What a nanobody needs to hold ribosome hibernation promoting factor

The surface this binder covers is a stretch of β-strand with a helix beside it. The strand offers leucine, tyrosine and phenylalanine side chains, an exposed backbone and a few acids, while the helix is rich in lysine. The target is ribosome hibernation promoting factor from Gammaproteobacteria, a protein that helps idle ribosomes stay dormant; the chain used here may be one domain of it. Every structure and every outcome below is computed by a prediction model, and none has been tested in the laboratory.

Target sequence: MQITITDDGIKVTDALKQYILDKFKRLERITHKTTTIHITLSLENLDQVAKALVHTHGTEFYASAENESLYPAIDTLIDRIEQQINKHKQKIKEKRHDRSEKYGPEESKEL

The binder is a nanobody of 124 residues, numbered straight along the chain, whose three loops (CDR1, CDR2 and CDR3) make the contacts.

Starting binder sequence: QVQLVESGGSLVQPGGSLRLSCAASGRTSSIYIMGWFRQAPGKEREFVAAIPDGIDKPNYADSAKGRFTLSRDNTKNTVYLQMNSLKPDDTAVYYCAANVQGALLRDDDNYDYWGQGTQVTVSS

Predicted complex (target, then binder):
């Protein structure tokens, strides 16, 4: 997993960088080894805005979150990305199940 | 509310080039993703390319990689699709689409606003 952080008008301290890396590490369980994550941090009006583009297994997920404080914006951002990835994985799982119904549900389960 | 207007569709020869434009108006500050989809007669609508707001990383379908380039103007309200090395298989109606909620870039179910389409025909 490779994470790139770009800022626009926000000072990225070592503490902030480490917070982002630690929070996004939990995506390793639900993504491919070669996953890339591009994060942009910006100040827009009075809000701190965090955006992420996640490329994993030939598909891309995008989310944006904003808050008066940057740490809560990052927390919301990672939750939204995780939710999108899990929703996508469930949709794929349902497609495979439909195609293999003639053999019963246990043959369509994957690890 | 967001309105999208495509332009630039035309008849071109195989190997030719064409540039599509999509201008967004209305509540454009709510747009998270702008992209292009296409639909050939008798086929499902398919993803071509998309670009998220605030991240300069265009994303392409495999069929478009290396031939098509998606770019955005400085105002973020207009996106361009430069199409090179056009093939008859690229013949389709090309639709501009906008997403205001975030989500998967490639899934047309996640796009909230659509243009009326512009016809691209690649034929000798």
């Amino acid at each position: 997993m490779q994470i790139t952080i770009t800022d626009d008008g926000i000072k990225v301290t070592d503490a902030l960088k480490q917070y982002i890396l630690d929070k996004f590490k939990r995506l390793e369980r639900i993504t491919h080894k070669t996953t890339t994550i591009h994060i942009t941090l910006s100040l827009e009006n009075l809000d701190q805005v965090a955006k992420a583009l996640v490329h994993t297994h030939g598909t891309e997920f995008y989310a944006s979150a904003e808050n008066e404080s940057l740490y809560p914006a990052i927390d919301t951002l990672i939750d939204r990305i995780e939710q999108q990835i899990n929703k996508h994985k469930q949709k794929i799982k349902e497609k495979r199940h439909d195609r293999s119904e003639k053999y019963g549900p246990e043959e369509s389960k994957e690890l | 509310q967001v309105q999208l207007v495509e332009s630039g569709g035309s008849l071109v020869q195989p190997g030719g080039s064409l540039r599509l434009s999509c201008a967004a108006s209305g509540r454009t500050s709510s747009i998270y993703i702008m992209g292009w989809f296409r639909q050939a007669p008798g086929k499902e609508r398919e993803f071509v390319a998309a670009i998220p707001d605030g991240i300069d990383k265009p994303n392409y379908a495999d069929s478009a990689k290396g031939r098509f380039t998606l770019s955005r103007d400085n105002t973020k309200n207009t996106v361009y699709l430069q199409m090179n090395s056009l093939k008859p298989d690229d013949t389709a109606v090309y639709y501009c689409a906008a997403n205001v909620q975030g989500a998967l870039l490639r899934d047309d179910d996640n796009y909230d606003y659509w243009g009326q389409g512009t016809q691209v025909t690649v034929s000798s």

In the starting model, the binder's Tyr32 and Ile33 (CDR1) and Pro52 and Ile55 (CDR2) gather around the target's Tyr62, with Leu53 close by. Asp53 of the binder pairs with the target's Lys51. In CDR3, Ala103 and Leu105 hydrogen-bond backbone to backbone with the target's Tyr62 and Glu60, Leu104 rests on Phe61 and His88, Arg106 pairs with Glu60, and Asp107 and Asp109 pair with Lys91. Each candidate below alters the running best, and takes its place only if predicted to be better.

1. The first candidate combines tyrosine 32 to asparagine in CDR1 with proline 52 to glutamate, glycine 54 to glutamate and asparagine 59 to lysine in CDR2. It is predicted to weaken binding, so the start remains the running best. Before the change, Tyr32 touches the target's Tyr62 and Ser64, Pro52 touches Leu53 and Tyr62, Gly54 offers a backbone hydrogen bond to Thr40, and Asn59 lies on Glu60. The model gives no reliable placement afterward. Swapping proline for a charged residue beside Leu53 and Tyr62 probably suits that greasy patch poorly, but the four replacements cannot be separated.

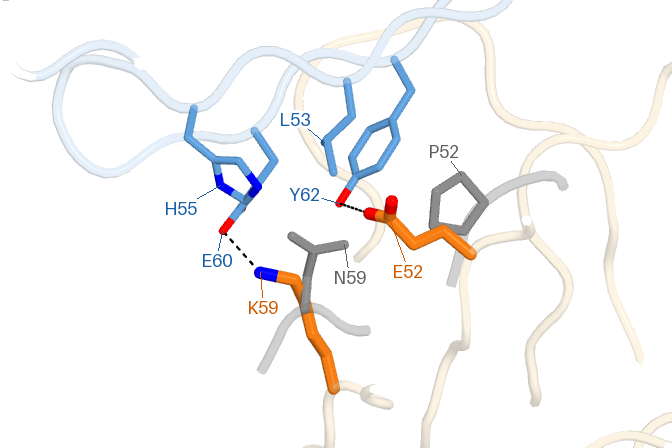
Asparagine 59 to lysine and proline 52 to glutamate near the target's Leu53, His55, Glu60 and Tyr62, with old side chains gray, new ones orange and target residues blue. Each close-up shows one of several predicted models, with close polar atoms joined by dashes; only those that persist from model to model count as bonds in the text.

2. Next come tyrosine 32 to glutamate and isoleucine 33 to tyrosine in CDR1, aspartate 53 to tyrosine in CDR2, and leucine 105 to glutamate in CDR3. This candidate is predicted to destabilize the complex, and it is set aside. Leu105 had packed against the target's Leu53 and Glu60, and Asp53 had paired with Lys51. The new pose is too uncertain to read, though a glutamate at 105 would likely set one negative charge near another, the target's Glu60. No single replacement can be blamed.

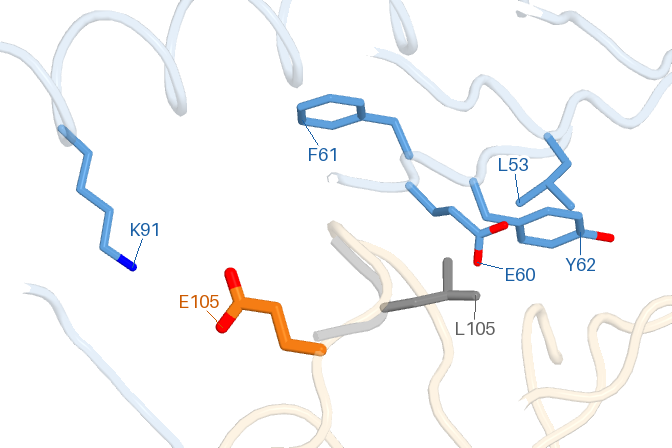
Leucine 105 to glutamate, shown with the target's Leu53, Glu60, Phe61, Tyr62 and Lys91.

3. This candidate carries tyrosine 32 to asparagine, proline 52 to lysine, asparagine 59 to glycine, and arginine 106 to tyrosine in CDR3. Binding is predicted to weaken, and the running best stands. Arg106 had both packed on the target's Glu60 and formed a salt bridge with it. Tyrosine carries no positive charge, so that pairing is probably lost, although the variant's own contacts cannot be trusted and three other positions changed too.

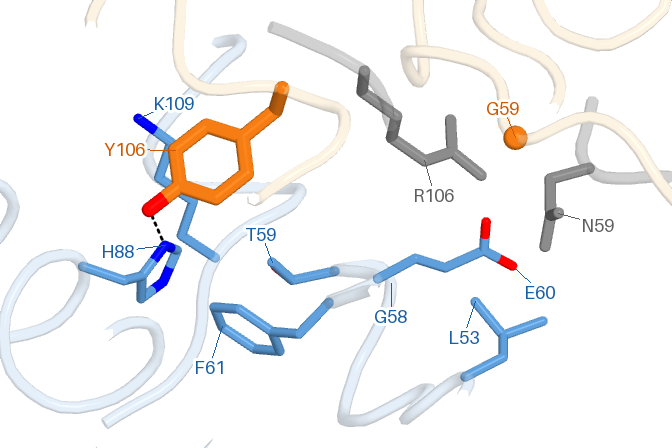
Arginine 106 to tyrosine and asparagine 59 to glycine, with the target's Leu53, Gly58, Thr59, Glu60, Phe61, His88 and Lys109.

4. A single replacement follows, leucine 104 to isoleucine in CDR3. It is predicted to strengthen binding, and isoleucine 104 is carried forward. Leucine lay against the target's Phe61 and His88; isoleucine keeps both and adds Thr59. The two side chains are equally large and greasy, so the different branching may simply fit this spot better.

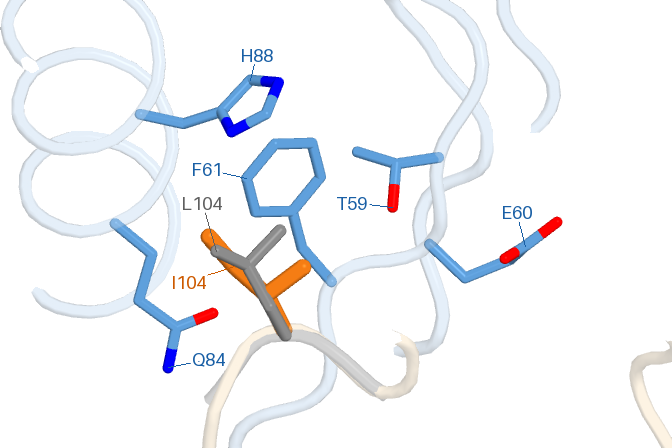
Leucine 104 to isoleucine beside the target's Thr59, Glu60, Phe61, Gln84 and His88.

5. Isoleucine 55 to leucine, in CDR2, is tried alone. It is predicted to weaken binding, and isoleucine stays. Ile55 had nestled among the target's Lys51, Ala52, Leu53 and Tyr62. Leucine is just as greasy, and with no dependable pose for it, the contacts leave the result unexplained.

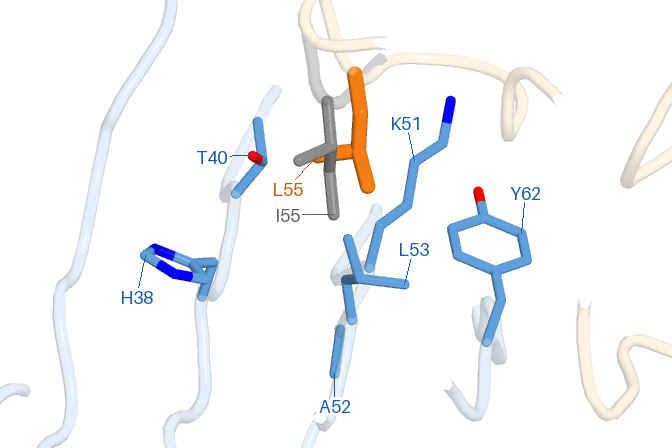
Isoleucine 55 to leucine, with the target's His38, Thr40, Lys51, Ala52, Leu53 and Tyr62.

6. Here tyrosine 32 to leucine joins aspartate 53 to tryptophan, isoleucine 55 to glycine and arginine 106 to serine. The candidate is predicted to destabilize the complex strongly, and nothing is kept. Two charged partners disappear at once: Asp53, which paired with the target's Lys51, and Arg106, which paired with Glu60. Glycine also removes the greasy side chain at 55. These losses plausibly add up, but the model cannot place the variant well enough to divide the cost.

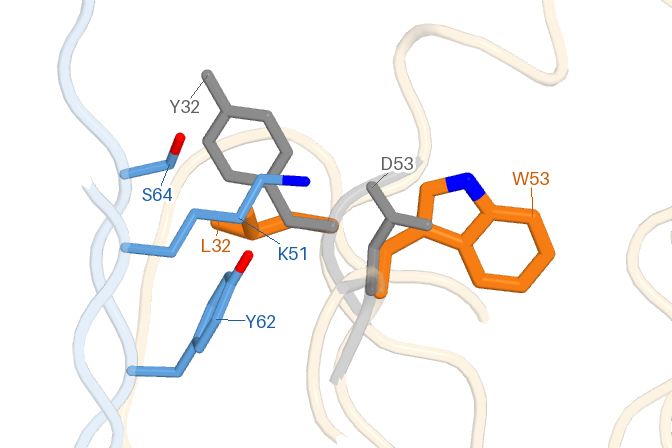
Tyrosine 32 to leucine and aspartate 53 to tryptophan, laid onto the earlier design's pose, with the target's Lys51, Tyr62 and Ser64.

7. The next set is tyrosine 32 to arginine, proline 52 to asparagine, isoleucine 55 to serine, and aspartate 109 to phenylalanine in CDR3. It is predicted to weaken binding greatly, leaving the running best unchanged. Pro52 and Ile55 had covered the target's Leu53 and Tyr62, and Asp109 had paired with Lys91. Polar side chains on the greasy patch and an uncharged one facing a lysine are likely poor exchanges. Again the new pose is unclear and the shares are unknown.

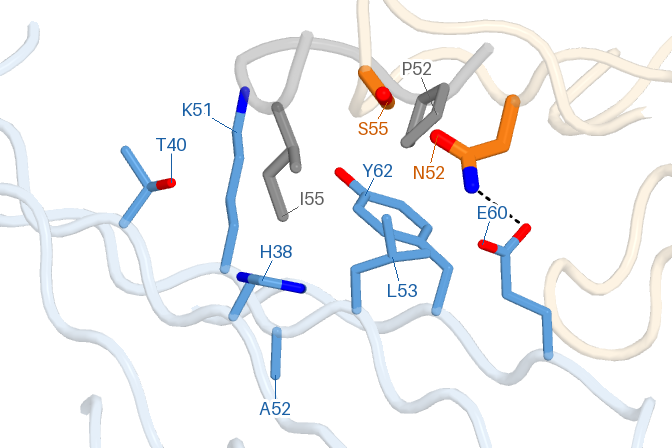
Isoleucine 55 to serine and proline 52 to asparagine, near the target's His38, Thr40, Lys51, Ala52, Leu53, Glu60 and Tyr62.

8. Four replacements arrive together: serine 30 to arginine in CDR1, aspartate 56 to glutamate in CDR2, and valine 100 to proline and asparagine 110 to aspartate in CDR3. The complex is predicted to be strongly stabilized, and all four are carried forward. None of the original residues touched the target steadily. Now Arg30 pairs with the target's Glu44 and Asp110 with Lys87, while Pro100 only grazes Ser64 and Glu56 touches nothing. Tyr32, itself unchanged, gains contacts with Lys51 and Glu66, though Pro52 and Ile55 give up some of theirs. The new opposite-charge pairs probably help, but this candidate does not show which replacement matters most.

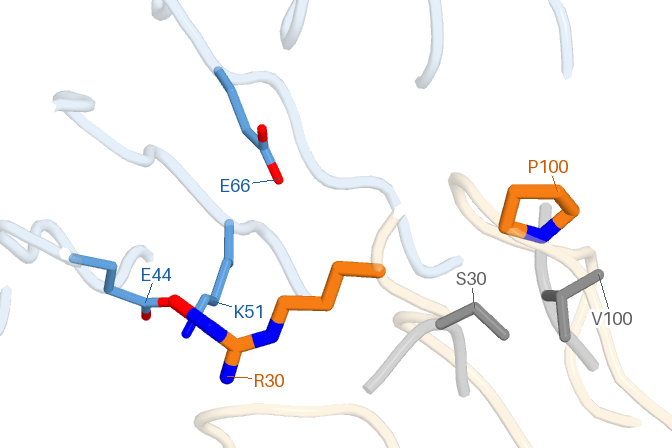
Serine 30 to arginine and valine 100 to proline, with the target's Glu44, Lys51 and Glu66.

9. Tyrosine 32 to leucine now appears by itself. It is predicted to weaken binding, so tyrosine stays for now. Tyr32 had packed against the target's Val49, Lys51, Tyr62, Ser64 and Glu66 and hydrogen-bonded to Glu66. Leucine merely brushes Tyr62 and Ser64, and having no hydroxyl, it cannot replace that hydrogen bond. Arg30 also loses its pairing with Glu44.

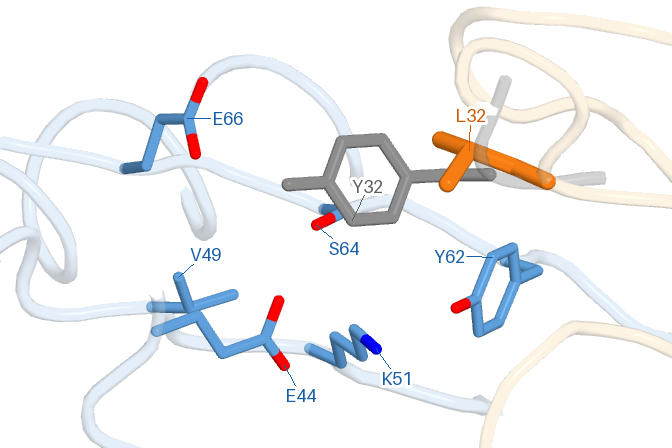
Tyrosine 32 to leucine among the target's Glu44, Val49, Lys51, Tyr62, Ser64 and Glu66.

10. Leucine 105 to phenylalanine, in CDR3, is another lone replacement. It is predicted to destabilize the complex strongly, and leucine is retained. Phenylalanine actually touches more, adding the target's Leu53 to Glu60 and Tyr62, and it keeps the backbone pairing with Glu60. Nearby, however, Arg106 loses its salt bridge with Glu60 and Gln101 its hydrogen bond to Arg80. The larger ring may be disturbing its neighbors.

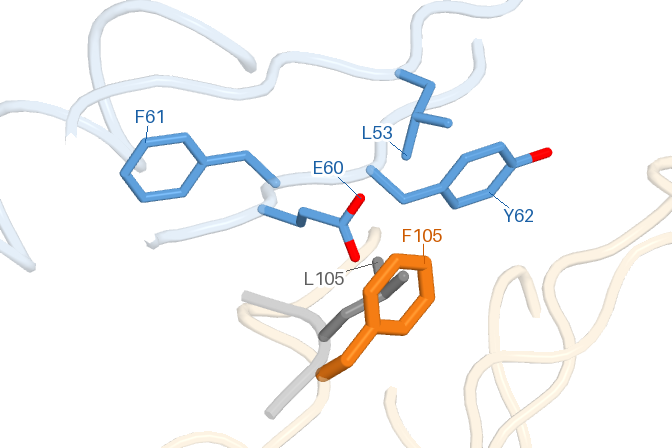
Leucine 105 to phenylalanine, with the target's Leu53, Glu60, Phe61 and Tyr62.

11. This candidate joins isoleucine 31 to tryptophan and tyrosine 32 to leucine in CDR1 with isoleucine 55 to leucine and asparagine 59 to threonine in CDR2. It is predicted to strengthen binding, and all four are carried forward. The contacts do not explain why: Trp31, Leu32 and Leu55 have no steady hold on the target, and Thr59 only skims Glu60. Asp53 does gain a hydrogen bond to Tyr62. Leucine at 32 and at 55 each looked unfavorable alone in earlier backgrounds, so the benefit seems to depend on the combination or on the other two replacements.

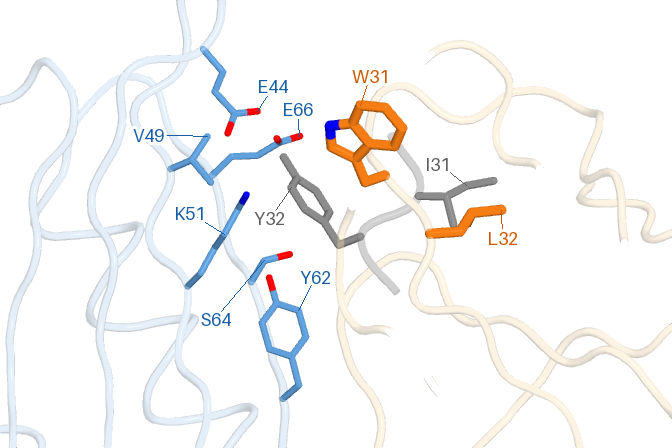
Tyrosine 32 to leucine and isoleucine 31 to tryptophan, with the target's Glu44, Val49, Lys51, Tyr62, Ser64 and Glu66.

12. Proline 100 to threonine, at the start of the CDR3 contacts, is tested alone. Binding is predicted to weaken greatly, and proline stays. Pro100 barely met the target's Ser64, and threonine meets nothing, so direct contact is a small part of the story. Next door, Gln101 loses its backbone pairing with Ser64 and its hydrogen bond to Arg80. Proline is the more rigid residue and may help hold this loop in shape.

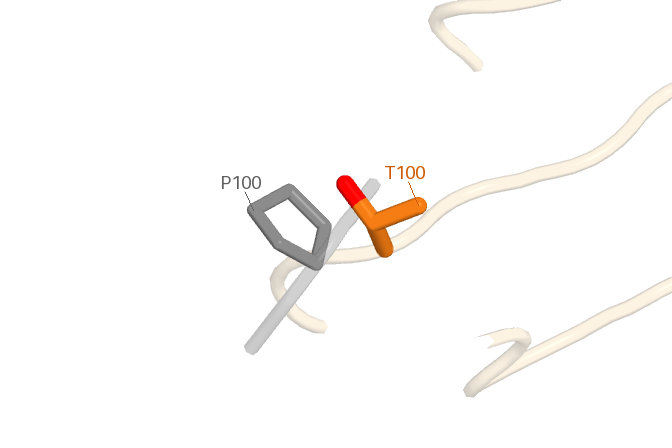
Proline 100 to threonine, where no target residue is close enough to be drawn.

13. Arginine 30 to lysine, isoleucine 33 to tyrosine, proline 100 to glutamine and glycine 102 to histidine are combined. The complex is predicted to be strongly destabilized, and the running best holds. Several contacts look richer: Lys30 pairs with the target's Asp47 and Glu66 where Arg30 paired with Glu66 alone, Tyr33 adds a hydrogen bond to Ser64, and His102 packs on Ala63 and Gln84. Losing proline 100 may outweigh them, as its replacement by threonine also did harm, but this mixture cannot prove it.

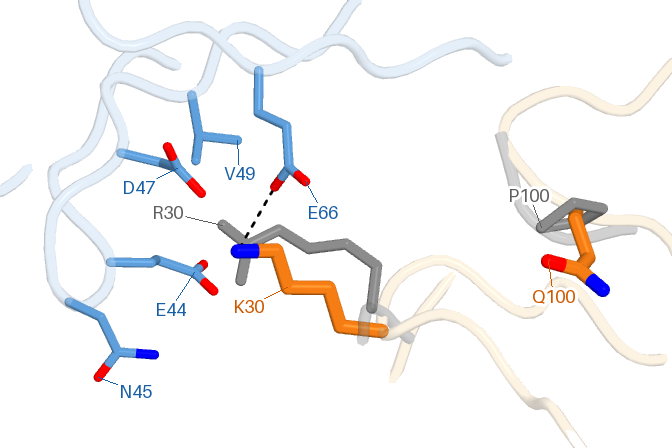
Arginine 30 to lysine and proline 100 to glutamine, with the target's Glu44, Asn45, Asp47, Val49 and Glu66.

14. Here isoleucine 33 to arginine accompanies leucine 105 to phenylalanine, arginine 106 to histidine and aspartate 109 to phenylalanine. It is predicted to weaken binding greatly, and none is adopted. Ile33 had packed on the target's Tyr62, Arg106 had paired with Glu60, and Asp109 with Lys91. Phenylalanine at 105 was costly alone, and an uncharged residue at 109 gives up a salt bridge, so the result is unsurprising, though no trustworthy pose shows how the damage is shared.

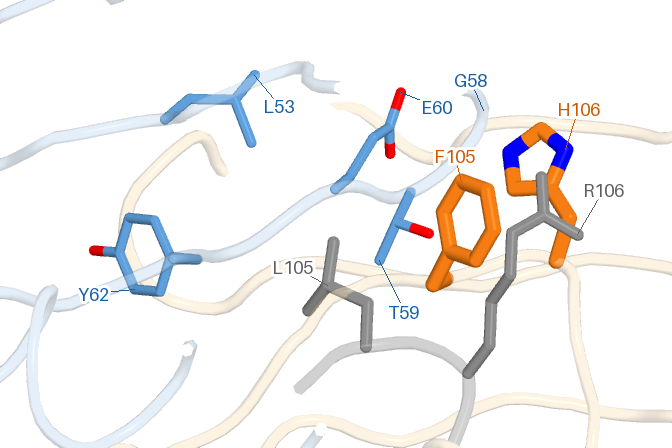
Leucine 105 to phenylalanine and arginine 106 to histidine, near the target's Leu53, Gly58, Thr59, Glu60 and Tyr62.

15. Aspartate 53 to tyrosine, in CDR2, stands alone this time. It is predicted to destabilize the complex, and aspartate remains. Asp53 hydrogen-bonded to the target's Tyr62 through its side chain; with tyrosine, only a backbone hydrogen bond to Tyr62 is left. Losing the small acid's own bond is a likely part of the cost.

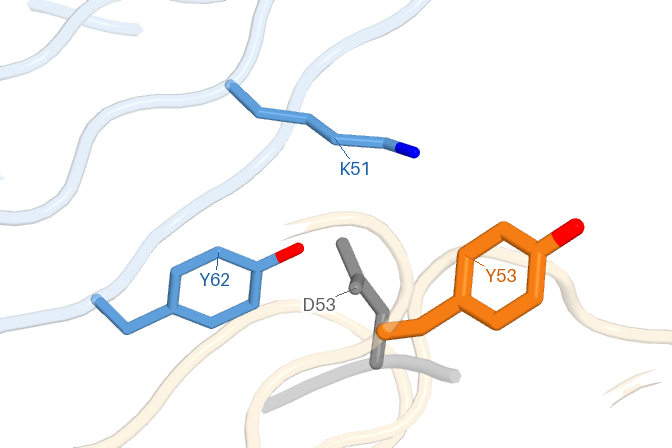
Aspartate 53 to tyrosine beside the target's Lys51 and Tyr62.

16. Arginine 106 to serine is also tried singly. Binding is predicted to weaken greatly, and arginine is kept. Arg106 packed on the target's Glu60 and formed a salt bridge with it, whereas serine, short and uncharged, holds nothing steadily. Thr59 of the binder picks up a hydrogen bond to Glu60, which evidently does not make up the difference.

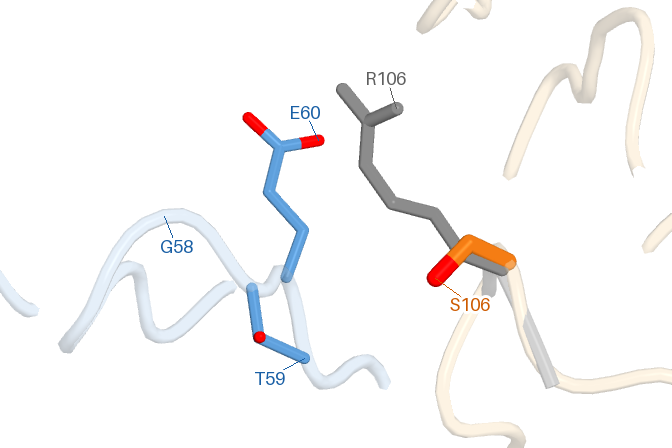
Arginine 106 to serine, with the target's Gly58, Thr59 and Glu60.

17. Four CDR3 replacements come together: glycine 102 to tyrosine, alanine 103 to glycine, arginine 106 to serine and aspartate 108 to threonine. The candidate is predicted to destabilize the complex strongly, and it is not adopted. Tyr102 packs on the target's Ala63, Arg80 and Gln84, and Gly103 preserves the backbone pairing with Tyr62. But Ser106 again leaves Glu60 without its partner, probably a major loss given the same replacement's effect alone. The other three remain unjudged.

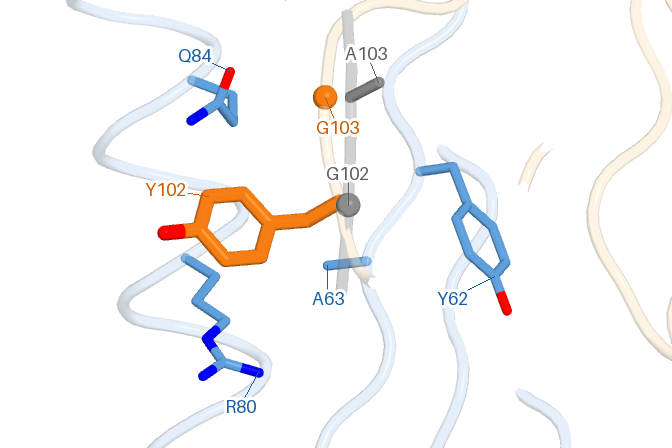
Glycine 102 to tyrosine and alanine 103 to glycine, with the target's Tyr62, Ala63, Arg80 and Gln84.

The overall best is therefore the eleventh candidate, with nine replacements relative to the start. It is predicted to bind far more strongly than the starting design, and its modelled interface is confident.

Final binder sequence: QVQLVESGGSLVQPGGSLRLSCAASGRTSRWLIMGWFRQAPGKEREFVAAIPDGLEKPTYADSAKGRFTLSRDNTKNTVYLQMNSLKPDDTAVYYCAANPQGAILRDDDDYDYWGQGTQVTVSS

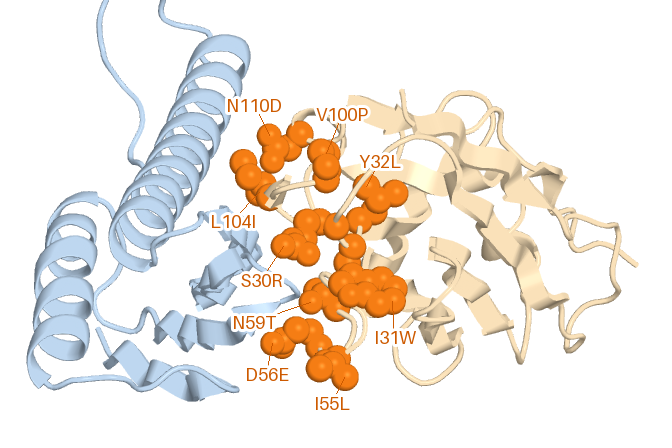
The whole final complex, with the target pale blue, the binder pale orange, and the side chains that differ from the start as orange spheres.

What the predictions favor is a CDR3 laid along the target's strand, with charges at its far end reaching the helix. Position 106 wants arginine for the target's Glu60; serine is costly even alone. Position 105 wants leucine, since phenylalanine is costly despite touching more. Isoleucine is preferred over leucine at 104, against Phe61 and the helix. Proline suits position 100, where threonine alone does harm, probably through the loop's shape more than through contact. Acids at 107, 109 and 110 face Lys87 and Lys91 and are worth keeping, though no candidate tests any of them alone.

In CDR2, aspartate 53 is favored over tyrosine. In CDR1, isoleucine 33 covers Tyr62 and arginine 30 pairs with an acid on the strand, but both were changed only in company, so their value is less certain. Positions 32 and 55 depend on their surroundings: leucine is unfavorable at each alone, yet both leucines belong to the final design. The things to avoid are losing the charge that answers Glu60, adding bulk at 105, and judging a replacement by its number of contacts alone.